# Mutations in a minibinder against an SCP2 domain-containing protein

The binder covered a largely helical surface of an SCP2 domain-containing protein from an Actinomycetes bacterium, where aromatic and methionine side chains lay among charged ones. The starting design was an 82-residue minibinder. Every structure and binding outcome described here was computed, not measured.

Target sequence: MKLLSDEWLAFVSEQAAALPRSEGASLVMQHVVSGSPSGKVQCWVELRDGELVDLAVGKRADATCTITWTYEDALAALRGADLDVAFMRGRLKLDGDYRSFMYDLRPVFASPEGQALLAAVRSVTED

Starting binder sequence: NNAEDTEEDKKFHEEVEKLVENADDEESAKKLIIKLMETMAKKLEDEEIKEAVKEFIDNLKDGEANVQDGQIALVPIRRALR

This is the structural model for those sequences.
């Protein structure tokens, strides 16, 4: 599956059903991704206390946080690149409520369920 | 990542925000952040993070990063010191 394709987003949505509750991990993340095979792609992810509410291609006017990066950098992150290092090297830009992104999501992705999600998504993602 | 570590990190970030708010201007705030980062970087053991921090400090000095970016970056630098 191509990263951020409709097929890929549907797979992520299915895998995210197993995510644990994580109190306080509530945000709407807007992703702005450049340099994809289809050019610029925008998608959003809504979490409520660590659980996926919805995700889709497009813009969310009420997004609380915006993450801007390239397709290649997003692939690298999925494959295990350190996001803190990437941020400091200018590989991604954070705007808005970056605290929820930096603090509240960390327990979600550190959990066994979060790691299983990342591994499953990584295994089906091309390139 | 326990709740106590996250709360401690949030308090640190709030203190940095107060320092930035109390600075005379944006350039003074940037100098404070650079000084904090240089002090913390001397204590880092992870070479990849240490190199990333040095690169980030250069970006602050060159104007490629702003004060808000500096506030954000201090958080992972602090975590790397634990």
């Amino acid at each position: 599956m191509k990263l951020l394709s409709d097929e890929w987003l549907a797979f992520v949505s299915e895998q995210a059903a197993a995510l644990p509750r994580s109190e306080g991990a509530s945000l709407v993340m807007q992703h702005v991704v450049s340099g994809s095979p289809s050019g610029k792609v925008q998608c959003w992810v809504e979490l409520r206390d660590g659980e996926l509410v919805d995700l889709a291609v497009g813009k969310r006017a009420d997004a609380t946080c915006t993450i801007t990066w390239t397709y290649e950098d997003a692939l690298a992150a999925l494959r295990g690149a350190d996001l803190d290092v990437a941020f400091m090297r200018g590989r991604l830009k954070l705007d808005g409520d970056y605290r929820s992104f930096m603090y509240d999501l960390r327990p979600v992705f550190a959990s066994p369920e979060g790691q299983a999600l990342l591994a499953a998504v990584r295994s089906v993602t091309e390139d | 990542n326990n709740a106590e570590d996250t709360e401690e990190d949030k308090k640190f970030h709030e203190e940095v925000e107060k320092l930035v708010e109390n600075a005379d201007d944006e350039e003074s705030a940037k100098k404070l952040i650079i000084k904090l980062m240089e002090t913390m970087a001397k204590k880092l053991e992870d070479e990849e993070i240490k190199e990333a921090v040095k690169e980030f400090i250069d970006n602050l000095k060159d104007g490629e990063a702003n004060v808000q970016d500096g506030q954000i970056a201090l958080v992972p630098i602090r975590r790397a010191l634990r």

Initially, binder helix 1 lay against target Y98, R99, Y103 and D104, and helix 3 against V85, M88 and R89. Helix 4 covered a nonpolar patch that included target F87, L94, Y98 and M102. Throughout, residues numbered below 80 are the binder's and the others are the target's. Each round was built on the best design so far and compared with it.

## The nonpolar patch and its charged rim

Round 1 changed I to E at position 72 and A to V at position 73, and the design ranked lower. In helix 4, I72 had touched target F87, L94, Y98 and M102, whereas glutamate kept only Y98. V73 added M88 to its contact with F87, but binder I77 lost M88. A carboxylate facing a nonpolar patch was the likely liability, although neither mutation was tested alone.

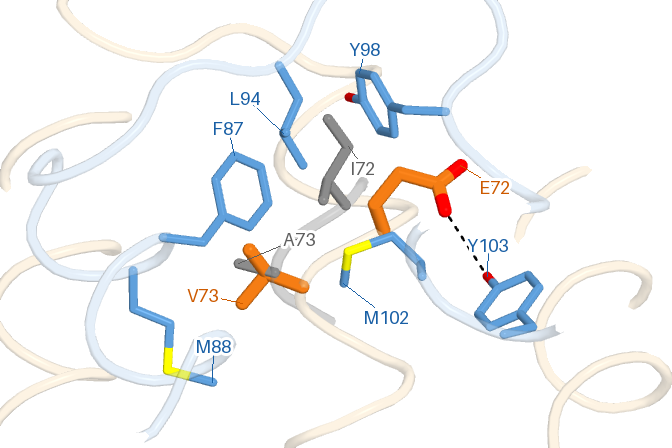
I to E at position 72 and A to V at position 73 near target F87, M88, L94, Y98 and M102, with old side chains gray, new ones orange and target residues blue. Each close-up shows one of several predicted models, with close polar atoms joined by dashes; a bond that most other predictions lack is treated as absent in the text.

Round 2 combined E to Y at position 17 with E to S at position 55, leaving computed binding about level. The glutamates had formed salt bridges with target R99 and R89, respectively, and neither replacement held a lasting contact. Binder H13 gained a hydrogen bond to R99, while R79 lost one to the backbone of M102. The bridges appeared dispensable, perhaps because water competes for exposed charges. The starting design was retained.

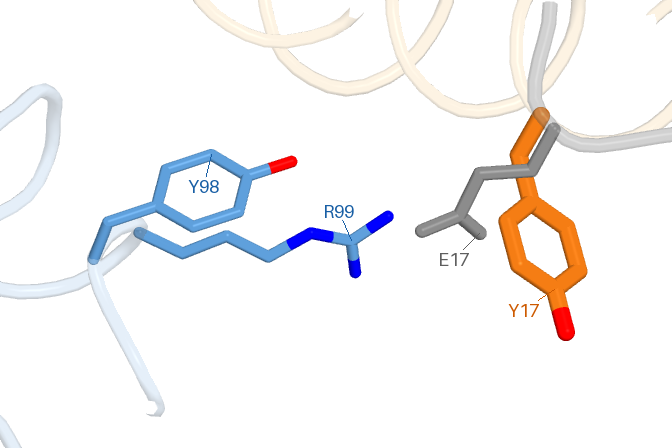
E to Y at position 17, with target Y98 and R99.

In round 3, K to R at position 10 and E to M at position 48 made little difference to the ranking and were not kept. Arginine preserved the salt bridge to target D104 but lost lysine's contact with Y103. Methionine, in helix 3, gave up V85 and only grazed R89.

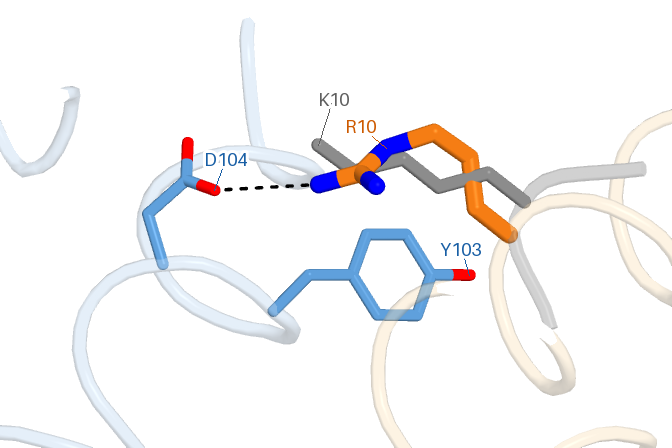
K to R at position 10, with target Y103 and D104.

## Helices 3 and 4 around target F87 and M88

Round 4 introduced A to R at position 52 and D to S at position 69, and computed binding fell sharply. The variant could not be placed reliably on the target, so its contacts were unknown. A52 had rested against target M88 and R89, and D69 had formed a salt bridge with K93. A long, positive side chain may have been crowded at position 52 and repelled by R89, but losing the aspartate could also have mattered.

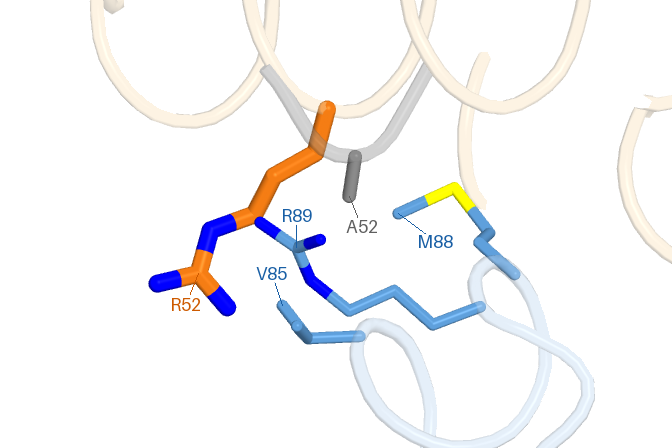
A to R at position 52, with target V85, M88 and R89.

With E to A at position 17 and I to R at position 72, round 5 gave a poorer predicted binder. Alanine removed the bridge to target R99. Arginine still touched F87 and Y98 but lost L94 and M102, and binder A73 parted from F87. Since losing the R99 bridge had been tolerated in round 2, the charge at position 72 was the more probable cause.

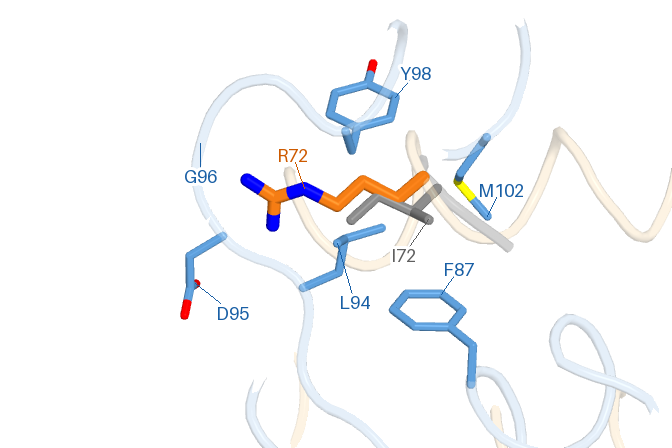
I to R at position 72, with target F87, L94, Y98 and M102.

Round 6 changed E to P at position 55 and D to L at position 69, and the modelled interface deteriorated. The bridges to target R89 and K93 both disappeared. L69 reached F87 and binder I49 met V85, but A52 lost M88, I72 lost L94 and A73 lost F87. Serine had been tolerated at position 55, so proline may have distorted helix 3, where it cannot donate a backbone hydrogen bond. The loss of D69, shared with round 4, was another possible cause.

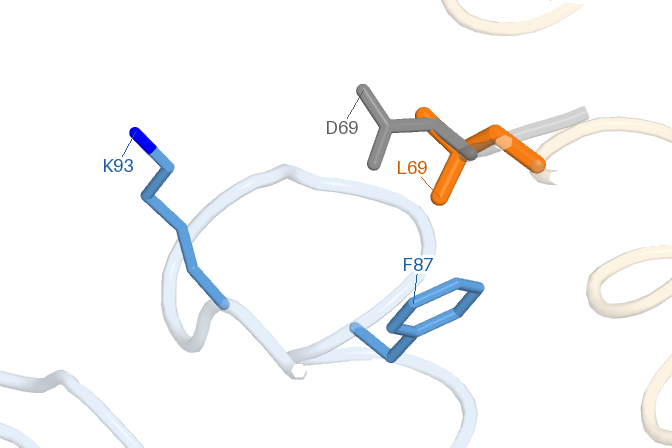
D to L at position 69, with target F87 and K93.

Round 7 paired K to N at position 10 with F to Y at position 56 and ranked about the same. Asparagine exchanged contacts with target Y103 and D104 for a hydrogen bond to R99. Tyrosine kept the ring against M88 and also reached F87, while binder A73 lost F87 and T6 lost Y103. Gains and losses may have balanced, and the starting design stayed in place.

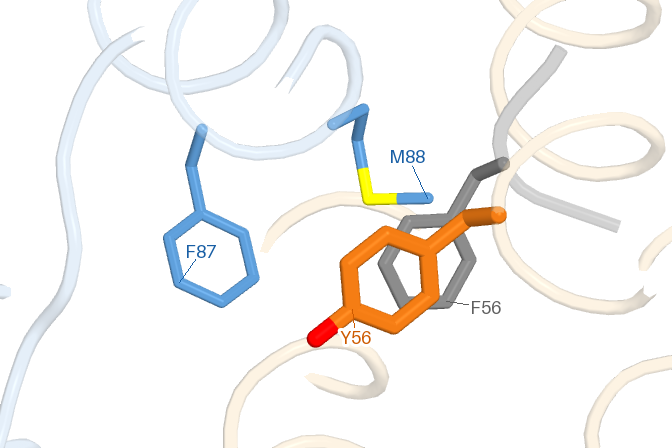
F to Y at position 56, with target F87 and M88.

## Helix 1 and the surface around target D84 and V85

In round 8, T to I at position 6 and K to H at position 10 left computed binding essentially unchanged, and neither was adopted. Residue 6 shifted its contact from target Y103 to P107. Histidine lay against R99 and Y103 and formed a hydrogen bond to D104 in place of lysine's salt bridge, again suggesting a permissive site.

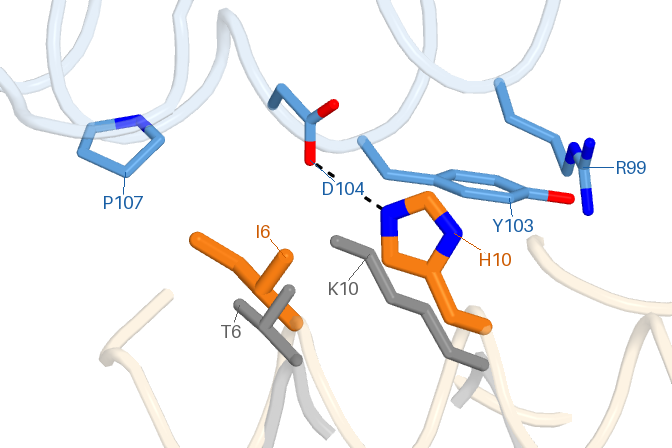
T to I at position 6 and K to H at position 10, with target R99, Y103, D104 and P107.

Round 9 made N to P at position 2 and E to I at position 48, and the design ranked higher. Proline touched target A110, where asparagine had held no lasting contact. Isoleucine lay against V85 as glutamate had, while binder A52 lost R89. A branched hydrocarbon plausibly suited V85 better than a charged group or the flexible methionine of round 3, which had not kept that contact. Proline is also often comfortable at the start of a helix. Their contributions could not be separated, and both were carried forward.

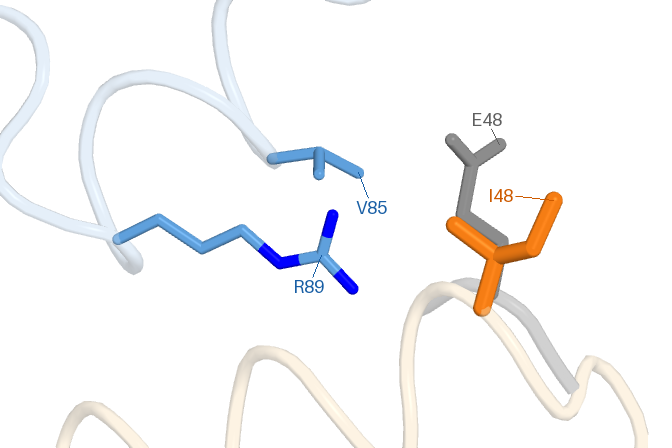
E to I at position 48, with target V85 and R89.

After P to Y at position 2 and I to Q at position 77 in round 10, the design was a far poorer predicted binder. No dependable arrangement of the complex emerged. P2 had touched target A110, and I77 had lain against M88. A polar amide may have disrupted nonpolar packing around helix 4, though the tyrosine could not be excluded as the cause.

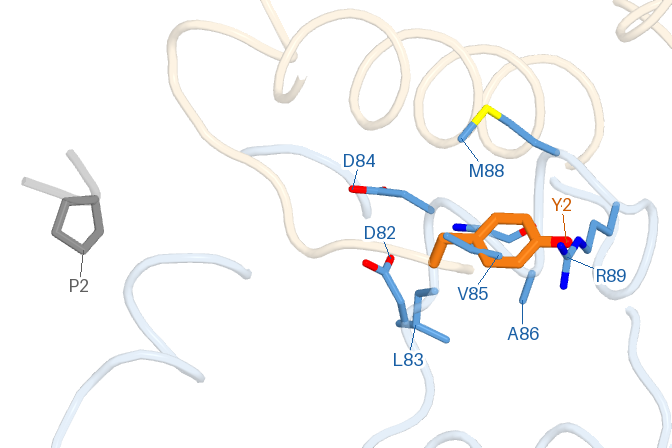
P to Y at position 2, with the variant laid onto the earlier design's pose and target residues D82 to R89 drawn.

Round 11 changed E to P at position 47 and P to L at position 76, and computed binding went up. Residue 47 stayed clear of the target in both forms. L76 kept proline's contact with target D84 and added F87, although binder A73 lost F87 and R79 lost a salt bridge to D84. Leucine probably fitted the edge of the patch well and may have made helix 4 more regular, but an indirect effect of P47 remained possible. Both mutations joined the best design so far.

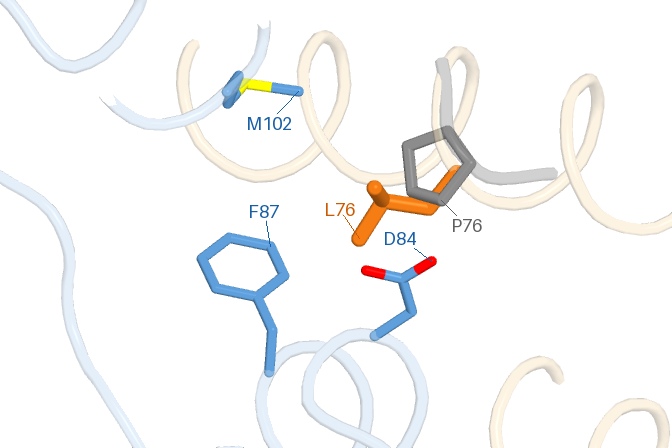
P to L at position 76, with target D84, F87 and M102.

Round 12, with K to E at position 10 and E to W at position 51, produced no appreciable change in rank and was set aside. Reversing the charge removed the bridge to target D104 but preserved the contact with Y103. Tryptophan merely brushed R89, as glutamate had, so its large ring found little to cover.

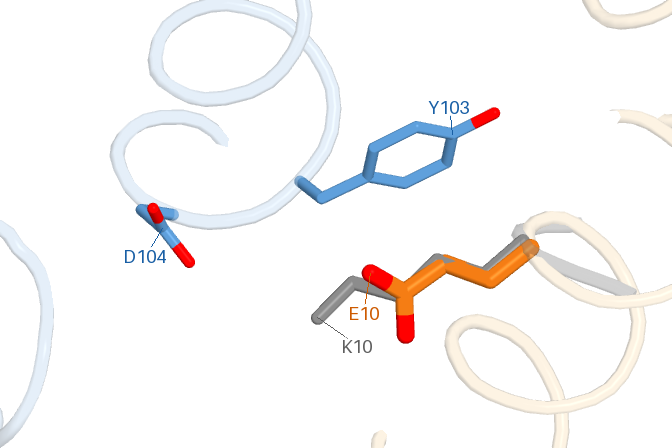
K to E at position 10, with target Y103 and D104.

The modelled interface also held steady in round 13, after E to D at position 55 and Q to R at position 71. The shorter aspartate kept the bridge to target R89 but lost the accompanying packing. Residue 71 remained only marginally in contact with Y98. Small shifts elsewhere, including binder I72 reaching L94, brought no net gain, and neither mutation was kept.

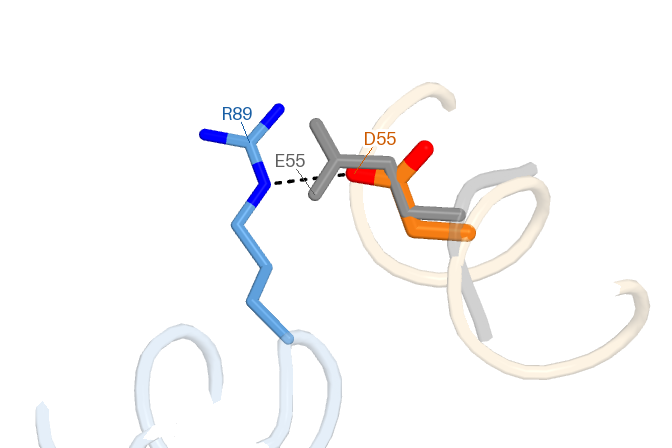
E to D at position 55, with target R89.

## Helix 4 along target F87, Y98 and M102

Round 14 combined A to K at position 3 with I to F at position 72, and the modelled interface improved. Neither residue at position 3 engaged the target. In the best design so far, I72 had touched target F87, Y98 and M102, and phenylalanine extended this to L94 and F101. Binder D9, E64 and Q68 gained hydrogen bonds involving backbone atoms, to Y103, K93 and G96 respectively, while K10 lost its bridge to D104. Fuller coverage of the patch by an aromatic ring was the likeliest explanation, consistent with the lower ranks of the charged variants. Both mutations were carried forward.

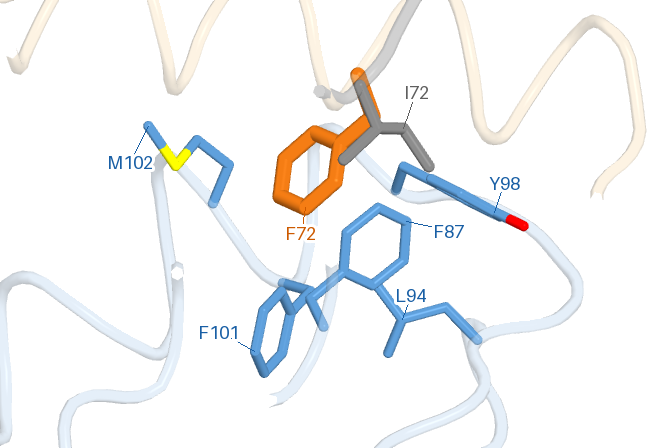
I to F at position 72, with target F87, L94, Y98, F101 and M102.

In round 15, Q to E at position 68 and L to F at position 76 sent computed binding steeply down. Glutamate stayed against target Y98 but lost the hydrogen bond to the G96 backbone, plausibly because it lacks glutamine's amide donor. Binder E64 also lost its bond to K93. F76 touched D84, F87 and M102 just as leucine had. The contacts did not fully explain so large a drop, and crowding by the ring was only a possibility.

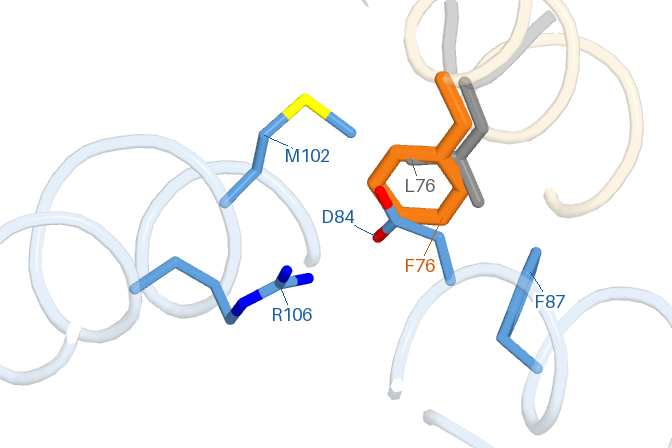
L to F at position 76, with target D84, F87, M102 and R106.

Round 16 introduced D to Y at position 9 and L to R at position 76, and the design ranked lower. Y9 only skimmed target Y103, losing the backbone hydrogen bond. R76 formed salt bridges with D82 and D84 and touched M88, but left F87 and M102. Helix 1 gained contacts through P2 and T6, while V53 lost M88, Q68 lost its bond to G96 and F72 lost L94. The new charge pairs apparently did not make up for these losses.

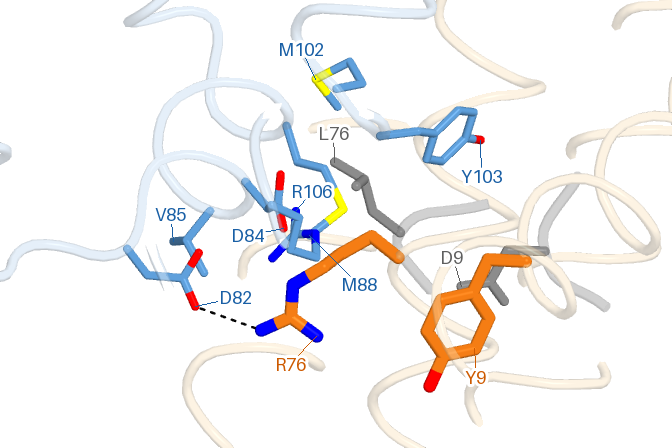
L to R at position 76 and D to Y at position 9, with target D82, D84, M88, M102 and Y103.

## The overall interface

The best design came from round 14. It ranked far higher than the starting design, and its interface was predicted with confidence. It differed from the start by P2, K3, P47, I48, F72 and L76.

Final binder sequence: NPKEDTEEDKKFHEEVEKLVENADDEESAKKLIIKLMETMAKKLEDPIIKEAVKEFIDNLKDGEANVQDGQFALVLIRRALR

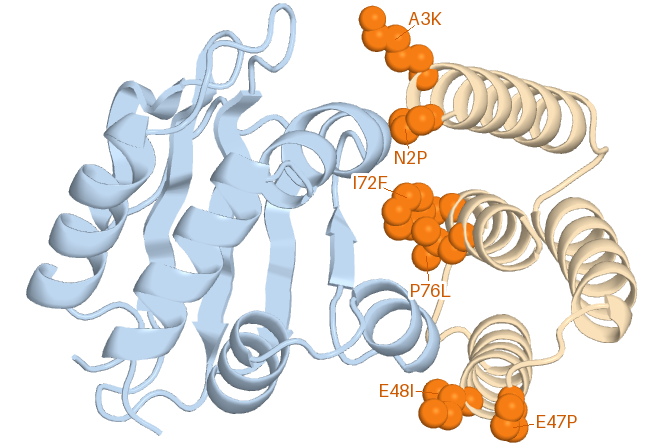
The whole final complex, with the target pale blue, the binder pale orange and side chains that differ from the start as orange spheres.

Although mutations were always tested in pairs, the predictions favored a nonpolar centre on helix 4: an aromatic ring at binder position 72 against target F87, L94, Y98, F101 and M102, and leucine at position 76 beside D84, F87 and M102. On helix 3, they favored isoleucine at position 48 against V85, with small A52 and nonpolar V53 and F56 covering M88; tyrosine was tolerated at position 56. They also supported keeping I77, the amide of Q68 for the G96 backbone, and D69, which ended up hydrogen-bonded to Y98.

The rim salt bridges from binder positions 10, 17 and 55 appeared optional. The substitutions to avoid, each seen in a poorer predicted binder, were a charge at position 72, phenylalanine or arginine at position 76, arginine at position 52, proline at position 55 and glutamine at position 77.